A nanobody against an archaeal DNA-binding protein: how changes at the interface altered predicted binding

The target is a DNA-binding protein from Archaea, and the sequence used here may be only one domain of it. The binder is a nanobody, a single antibody domain that makes most of its contacts through three loops, CDR1 to CDR3. Every structure described here is a model, and each verdict on binding is a prediction drawn from that modelled interface, not a laboratory measurement. Residues are numbered sequentially along each chain as shown.

Target sequence: MSEMTEEGEEGNASAYEKALEEARKERIAELQRRETLKQLLEPAAYERLANIRAASPQTYQQLASLVIYLYQNGQLRGKLSEEALQQLIGKIVSNRRETKITRISK

Starting nanobody: QVQLQESGGGLVQPGGSLRLSCAASGTTGGPLAWGWYRQAPGKERELVASIGLYDFINYAESVEGRFTISRDNVKNTLYLQMNSLKPEDTAMYYCRDFVDGSWGQGTQVTVSS

The site on the target combined helical surface with a connecting loop. The helices contributed the leucines L66, L70 and L88, along with Y69, N73, A84, Q87, K91, N95 and E98. The loop ran from G74 to S81 and included Q75, L76, R77 and L80. The site therefore offered a greasy patch bordered by polar and charged groups.

In the starting model, CDR1 of the nanobody lay near target K91, CDR2 covered the loop around Q75, and CDR3 reached Y69, L88 and N95. This was the first lead, against which the first variant was compared.

The first variant carried one substitution in CDR2, G52→E. Predicted binding was much weaker, and the lead stayed as it was. G52 had made only slight contact with target Q75, and with glutamate there the model no longer settled on a clear placement. Glycine has no side chain, so the likely problem was fitting a larger, charged group into a close-fitting spot.

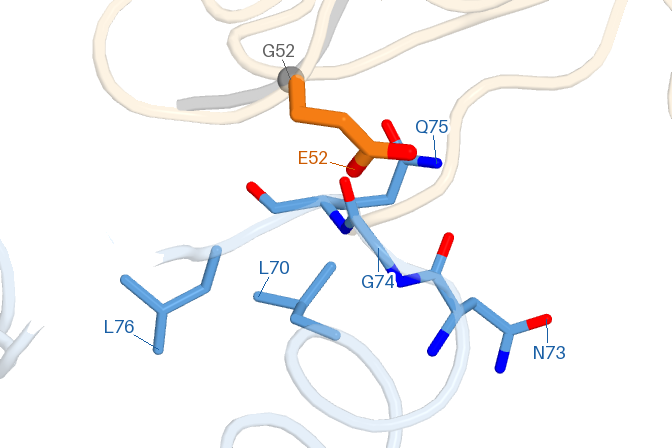
The G52→E substitution laid onto the earlier design's pose, with the old side chain in gray, the new one in orange and target residues L70, N73, G74, Q75 and L76 in blue. Here and below, any dashes link polar atoms that lie close in one sampled model; a bond that most other predictions lack is treated as absent in the text.

The next variant paired G30→D in CDR1 with Y54→F in CDR2. Together they were predicted to be severely damaging, so the current lead was kept. The backbone of G30 had hydrogen-bonded to target K91, while the side chain of Y54 had bonded to the backbone of S81 and rested against A84. No dependable arrangement survived. Phenylalanine lacks tyrosine's hydroxyl, so a lost hydrogen bond may have contributed, but the pair does not show which substitution did the harm.

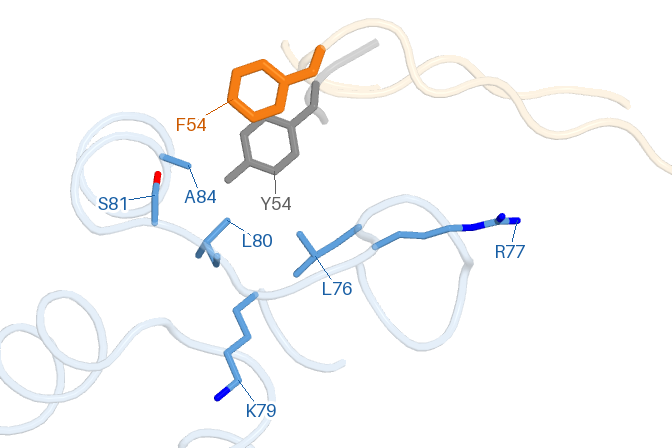
The Y54→F substitution laid onto the earlier design's pose, with target residues L76, R77, K79, L80, S81 and A84.

L32→R in CDR1 was then combined with G52→I in CDR2. Predicted affinity fell sharply, and the lead did not change. L32 had nestled against target Q87 and K91, and G52 had only grazed Q75; the variant gave no reliable pose in which to see their replacements at work. Arginine would have brought positive charge towards K91, a plausible source of repulsion, though the added bulk at position 52 could equally have been to blame.

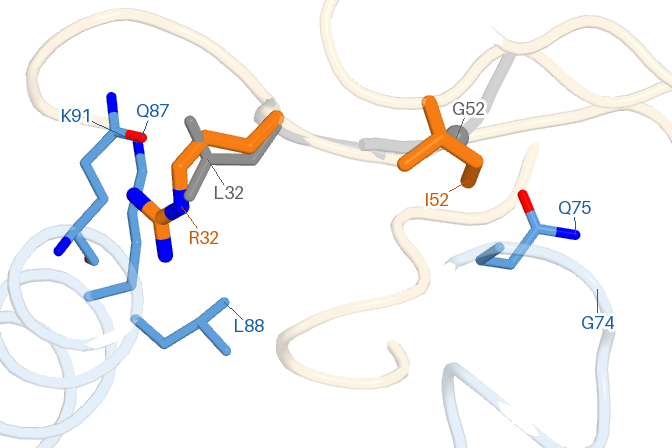
The L32→R and G52→I substitutions laid onto the earlier design's pose, with target residues G74, Q75, Q87, L88 and K91.

Another variant joined L32→V in CDR1 to F98→L in CDR3. Predicted binding was far weaker, leaving the current lead in place. L32 had covered Q87 and K91, while F98 had lain against Y69 and Q75. Both replacements were still hydrophobic but smaller, so lost contact area is a reasonable suspicion. The two effects could not be separated.

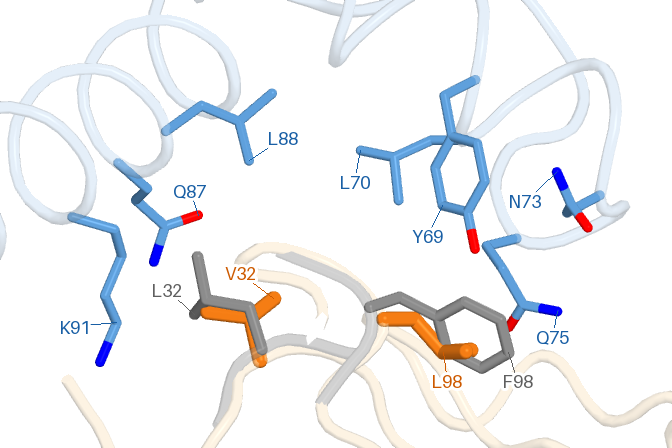
The L32→V and F98→L substitutions laid onto the earlier design's pose, with target residues Y69, L70, N73, Q75, Q87, L88 and K91.

L53→F in CDR2 was tried with D100→I in CDR3. Predicted binding was stronger, and this variant became the current lead. L53 had offered a backbone hydrogen bond to target Q75; F53 kept it and also reached L70, L76, L80, A84 and L88. At position 100, a hydrogen bond to N95 gave way to contact with K91 and N95. L32 gained contact with L88, while V99 lost its contact with K91. The large aromatic ring filling a greasy patch probably helped, but D100→I was not tested apart from it.

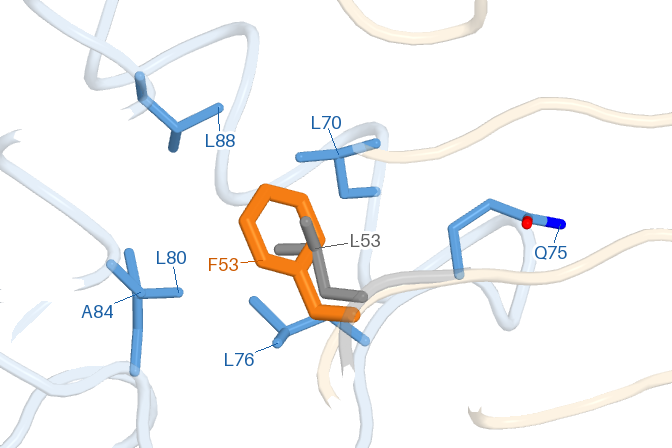
The L53→F substitution, with target residues L70, Q75, L76, L80, A84 and L88.

On this new lead, L32→V in CDR1 was paired with F56→R in CDR2. The combination was predicted to be highly damaging and was not carried forward. L32 now touched Q87, L88 and K91, and F56 had rested against target R77. The model lost any well-defined placement. Putting arginine opposite R77 may have set like charges against each other, although the smaller valine could also have played a part.

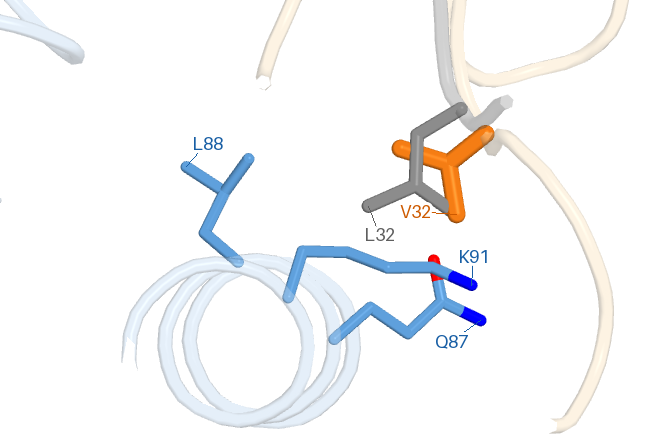
The L32→V substitution, with target residues Q87, L88 and K91.

G30→W and L32→M, both in CDR1, came next. Predicted binding was essentially unchanged, so the lead was retained. W30 preserved the backbone hydrogen bond to K91. M32 kept its contacts with Q87 and K91 but exchanged L88 for A84. Nearby, T27 switched its hydrogen bond from K91 to E98, and V99 regained contact with K91. Methionine is also long and hydrophobic, which may be why it could stand in for leucine.

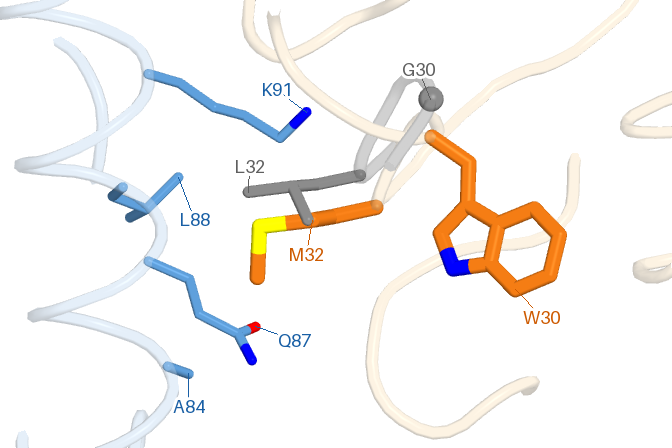
The L32→M and G30→W substitutions, with target residues A84, Q87, L88 and K91.

The following variant held I51→V in CDR2 and G101→K in CDR3. Predicted affinity rose, and the variant became the current lead. V51 made the same faint contact with Q75 as isoleucine had. G101 had touched nothing steadily, whereas K101 lay against target Y69; V99 also regained K91. Lysine's long hydrocarbon portion could plausibly cover the tyrosine, but the gain belongs to the pair as tested.

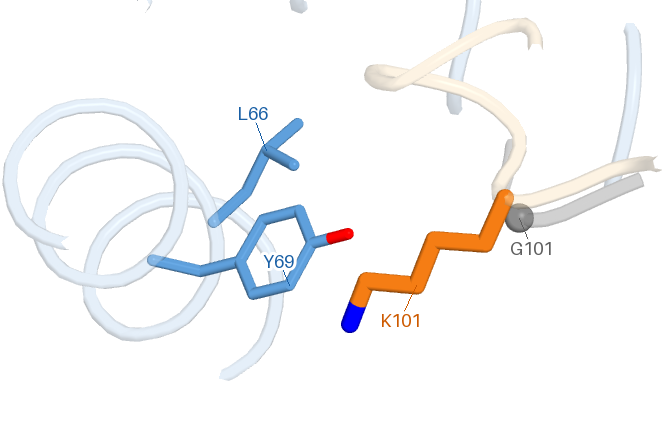
The G101→K substitution, with target residues L66 and Y69.

A single substitution in CDR2, S50→A, followed. Predicted binding was much reduced, and the current lead stood. S50 had hydrogen-bonded to target Q75, while A50 made only marginal contact with it. Alanine has no hydroxyl, so losing that bond is the likeliest explanation, and here no second change clouds the result.

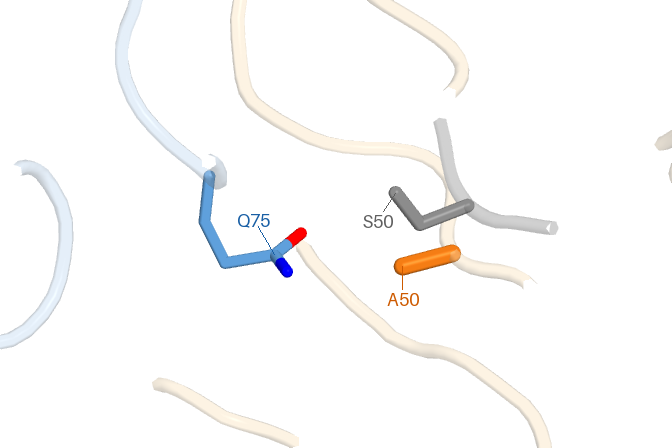
The S50→A substitution, with target residue Q75.

N58→Y in CDR2 was combined with V99→T in CDR3. Predicted binding became far weaker, and the lead was unchanged. The side chain of N58 had bonded to the backbone of G74, and V99 had sat against L88 and K91. The variant returned no trustworthy pose. Tyrosine is much larger than asparagine, and threonine more polar than valine; either mismatch could have contributed.

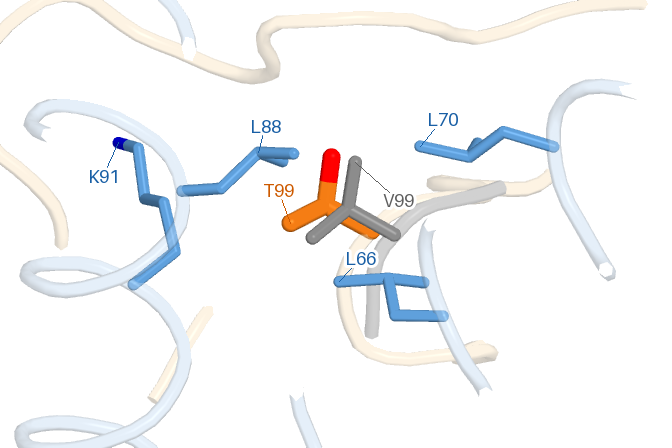
The V99→T substitution, with target residues L66, L70, L88 and K91.

In CDR1, A33→S was tested alone. It was predicted to be tolerated, with no meaningful change, so the current lead remained. A33 had brushed target Q75, and S33 formed a hydrogen bond to it. The extra bond brought no predicted benefit, and the contacts do not say why.

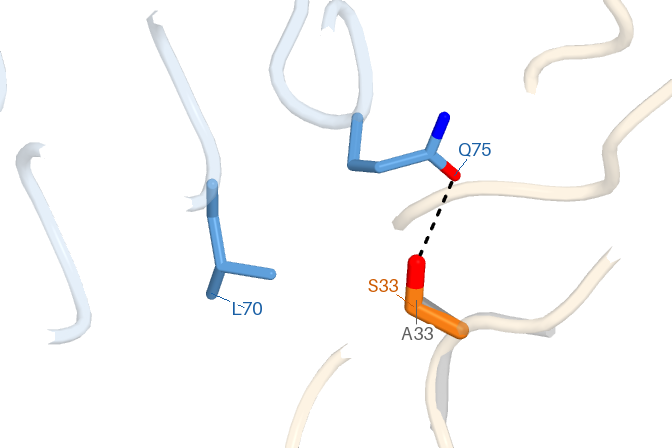
The A33→S substitution, with target residues L70 and Q75.

Y54→F in CDR2 was then joined by F98→M in CDR3. Predicted affinity dropped steeply, and the lead was kept. Y54 had hydrogen-bonded to S81, including its backbone, whereas F54 pressed against L70 and L88. F98 had covered Y69, N73 and Q75; M98 kept only a trace of contact with Y69. The nanobody also sat differently on the target. Losing the hydroxyl at 54 and the aromatic ring at 98 may both have mattered, but their shares are unknown.

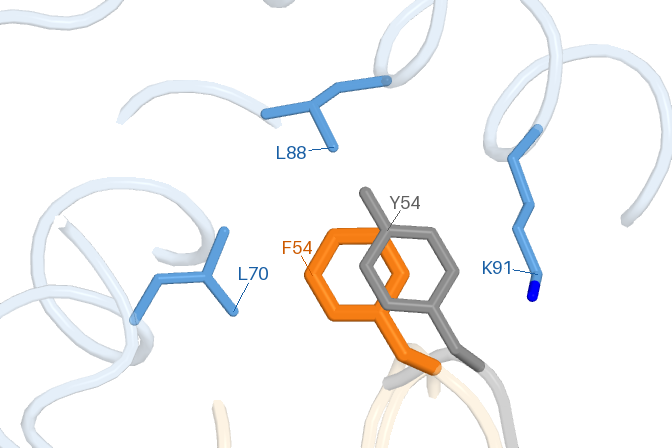
The Y54→F substitution with the old binder laid onto the new pose, and target residues L70, L88 and K91.

G30→S in CDR1 was paired with V51→S in CDR2. Predicted binding was about the same, and the current lead was not replaced. S30 kept the backbone hydrogen bond to K91, and S51 remained at the edge of contact with Q75. G29 gained a backbone bond to K91 as T27 lost its own. Since the backbone made the contact at position 30, a small side chain there probably had little to disturb.

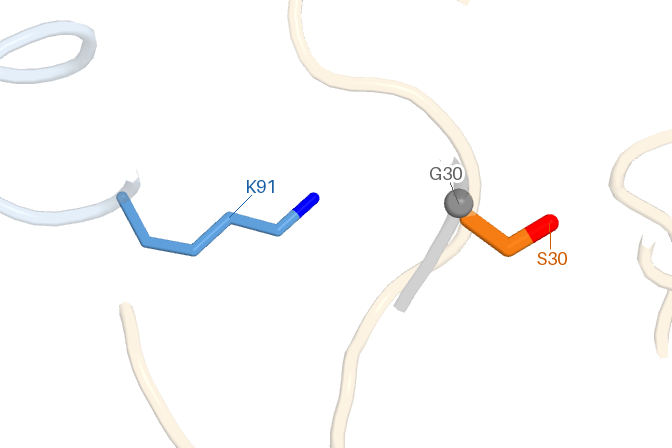
The G30→S substitution, with target residue K91.

R96→Y in CDR3 was tested by itself. It was predicted to be advantageous, and the variant became the current lead. Both residues hydrogen-bonded to target Y69, so that bond alone does not account for the gain. A33 also came to rest against Q75. Exchanging a charged side chain for an aromatic one may suit the neighbourhood of Y69 better, but the contacts leave the cause uncertain.

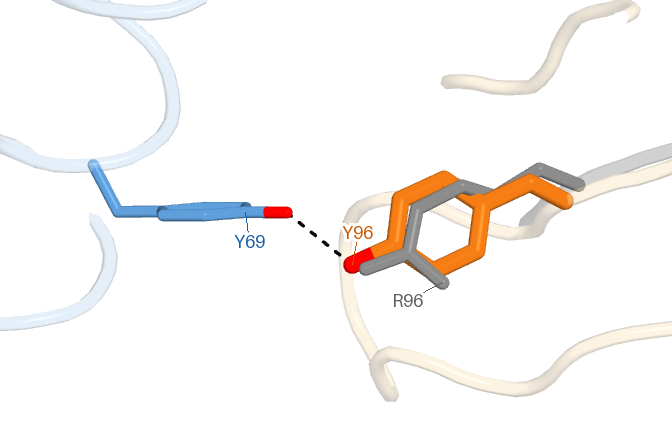
The R96→Y substitution, with target residue Y69.

P31→L in CDR1 and F53→G in CDR2 were introduced together. The pair was predicted to be strongly damaging, and the lead stayed put. P31 had made slight contact with K91, while F53 had covered L70, L76, L80, A84 and L88. No convincing pose remained. Removing the large ring would be expected to expose that greasy patch, though P31→L was not examined separately.

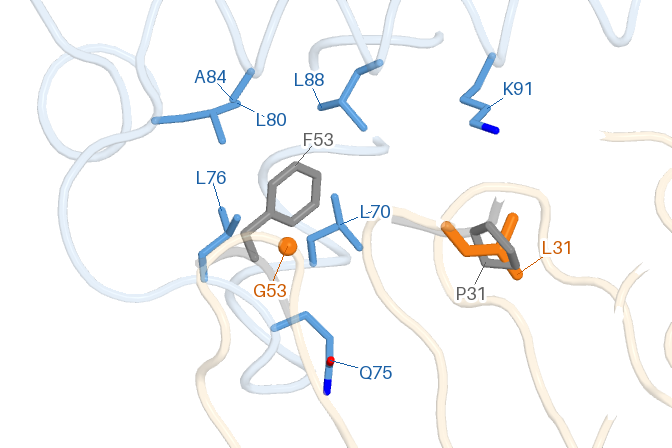
The F53→G and P31→L substitutions laid onto the earlier design's pose, with target residues L70, Q75, L76, L80, A84, L88 and K91.

The last variant combined L32→F in CDR1 with F98→L in CDR3. Predicted binding was far weaker, and the current lead held. L32 had contacted Q87, L88 and K91, and F98 had contacted Y69, N73 and Q75; the model could not place the altered nanobody clearly. The two side chains differ in shape and size, so neither site may have accepted its replacement, but the test cannot tell them apart.

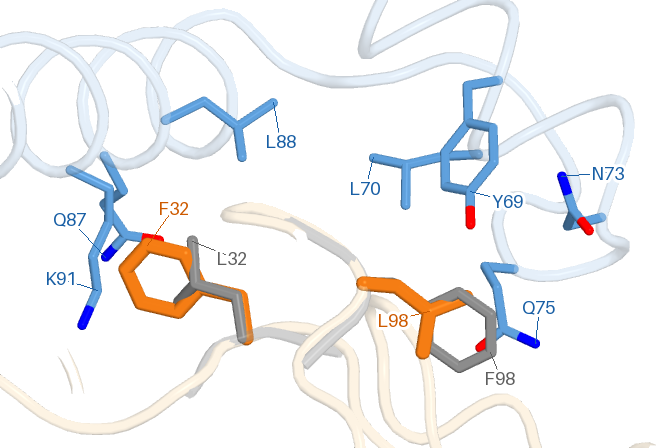
The F98→L and L32→F substitutions, with target residues Y69, L70, N73, Q75, Q87, L88 and K91.

The best design overall was therefore the R96→Y variant, which also carried L53→F, D100→I, I51→V and G101→K. Its predicted binding was far stronger than that of the starting nanobody.

Final nanobody: QVQLQESGGGLVQPGGSLRLSCAASGTTGGPLAWGWYRQAPGKERELVASVGFYDFINYAESVEGRFTISRDNVKNTLYLQMNSLKPEDTAMYYCYDFVIKSWGQGTQVTVSS

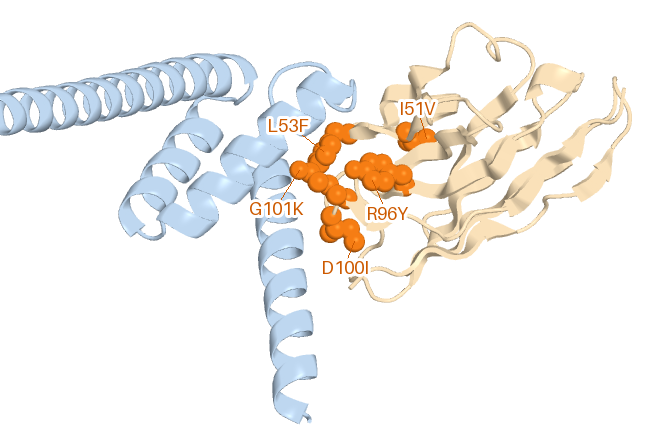
The whole final complex, with the target in pale blue, the binder in pale orange and the side chains that differ from the start shown as orange spheres.

Taken together, the predictions favor a binder that fills the target's greasy patch while keeping precise polar contacts around it. At position 53, a large aromatic residue suits the pocket lined by L70, L76, L80, A84 and L88. Phenylalanine at 98 covers Y69, N73 and Q75, and every variant that replaced it did poorly, though always alongside another change. Leucine is favored at 32; methionine was tolerated in a pair, while valine, phenylalanine and arginine appeared only in failing pairs.

Among the polar contacts, S50 has the clearest support, because removing its hydroxyl alone was damaging. Y54 and N58 are also worth keeping for their bonds to S81 and G74, with less certainty. Tyrosine is favored over arginine at 96, and lysine at 101 looks useful beside Y69. Isoleucine at 100 came with an improvement, but its own value is unproven, and it held no steady contact in the final model.

Position 52 is best left as glycine: glutamate failed alone, and isoleucine failed in a pair. Position 30 has more freedom as long as its backbone still meets K91, although aspartate was part of a failing pair. It also seems prudent to avoid new positive charge facing K91 or R77, and to avoid trimming the hydrophobic residues at 32, 53 and 98.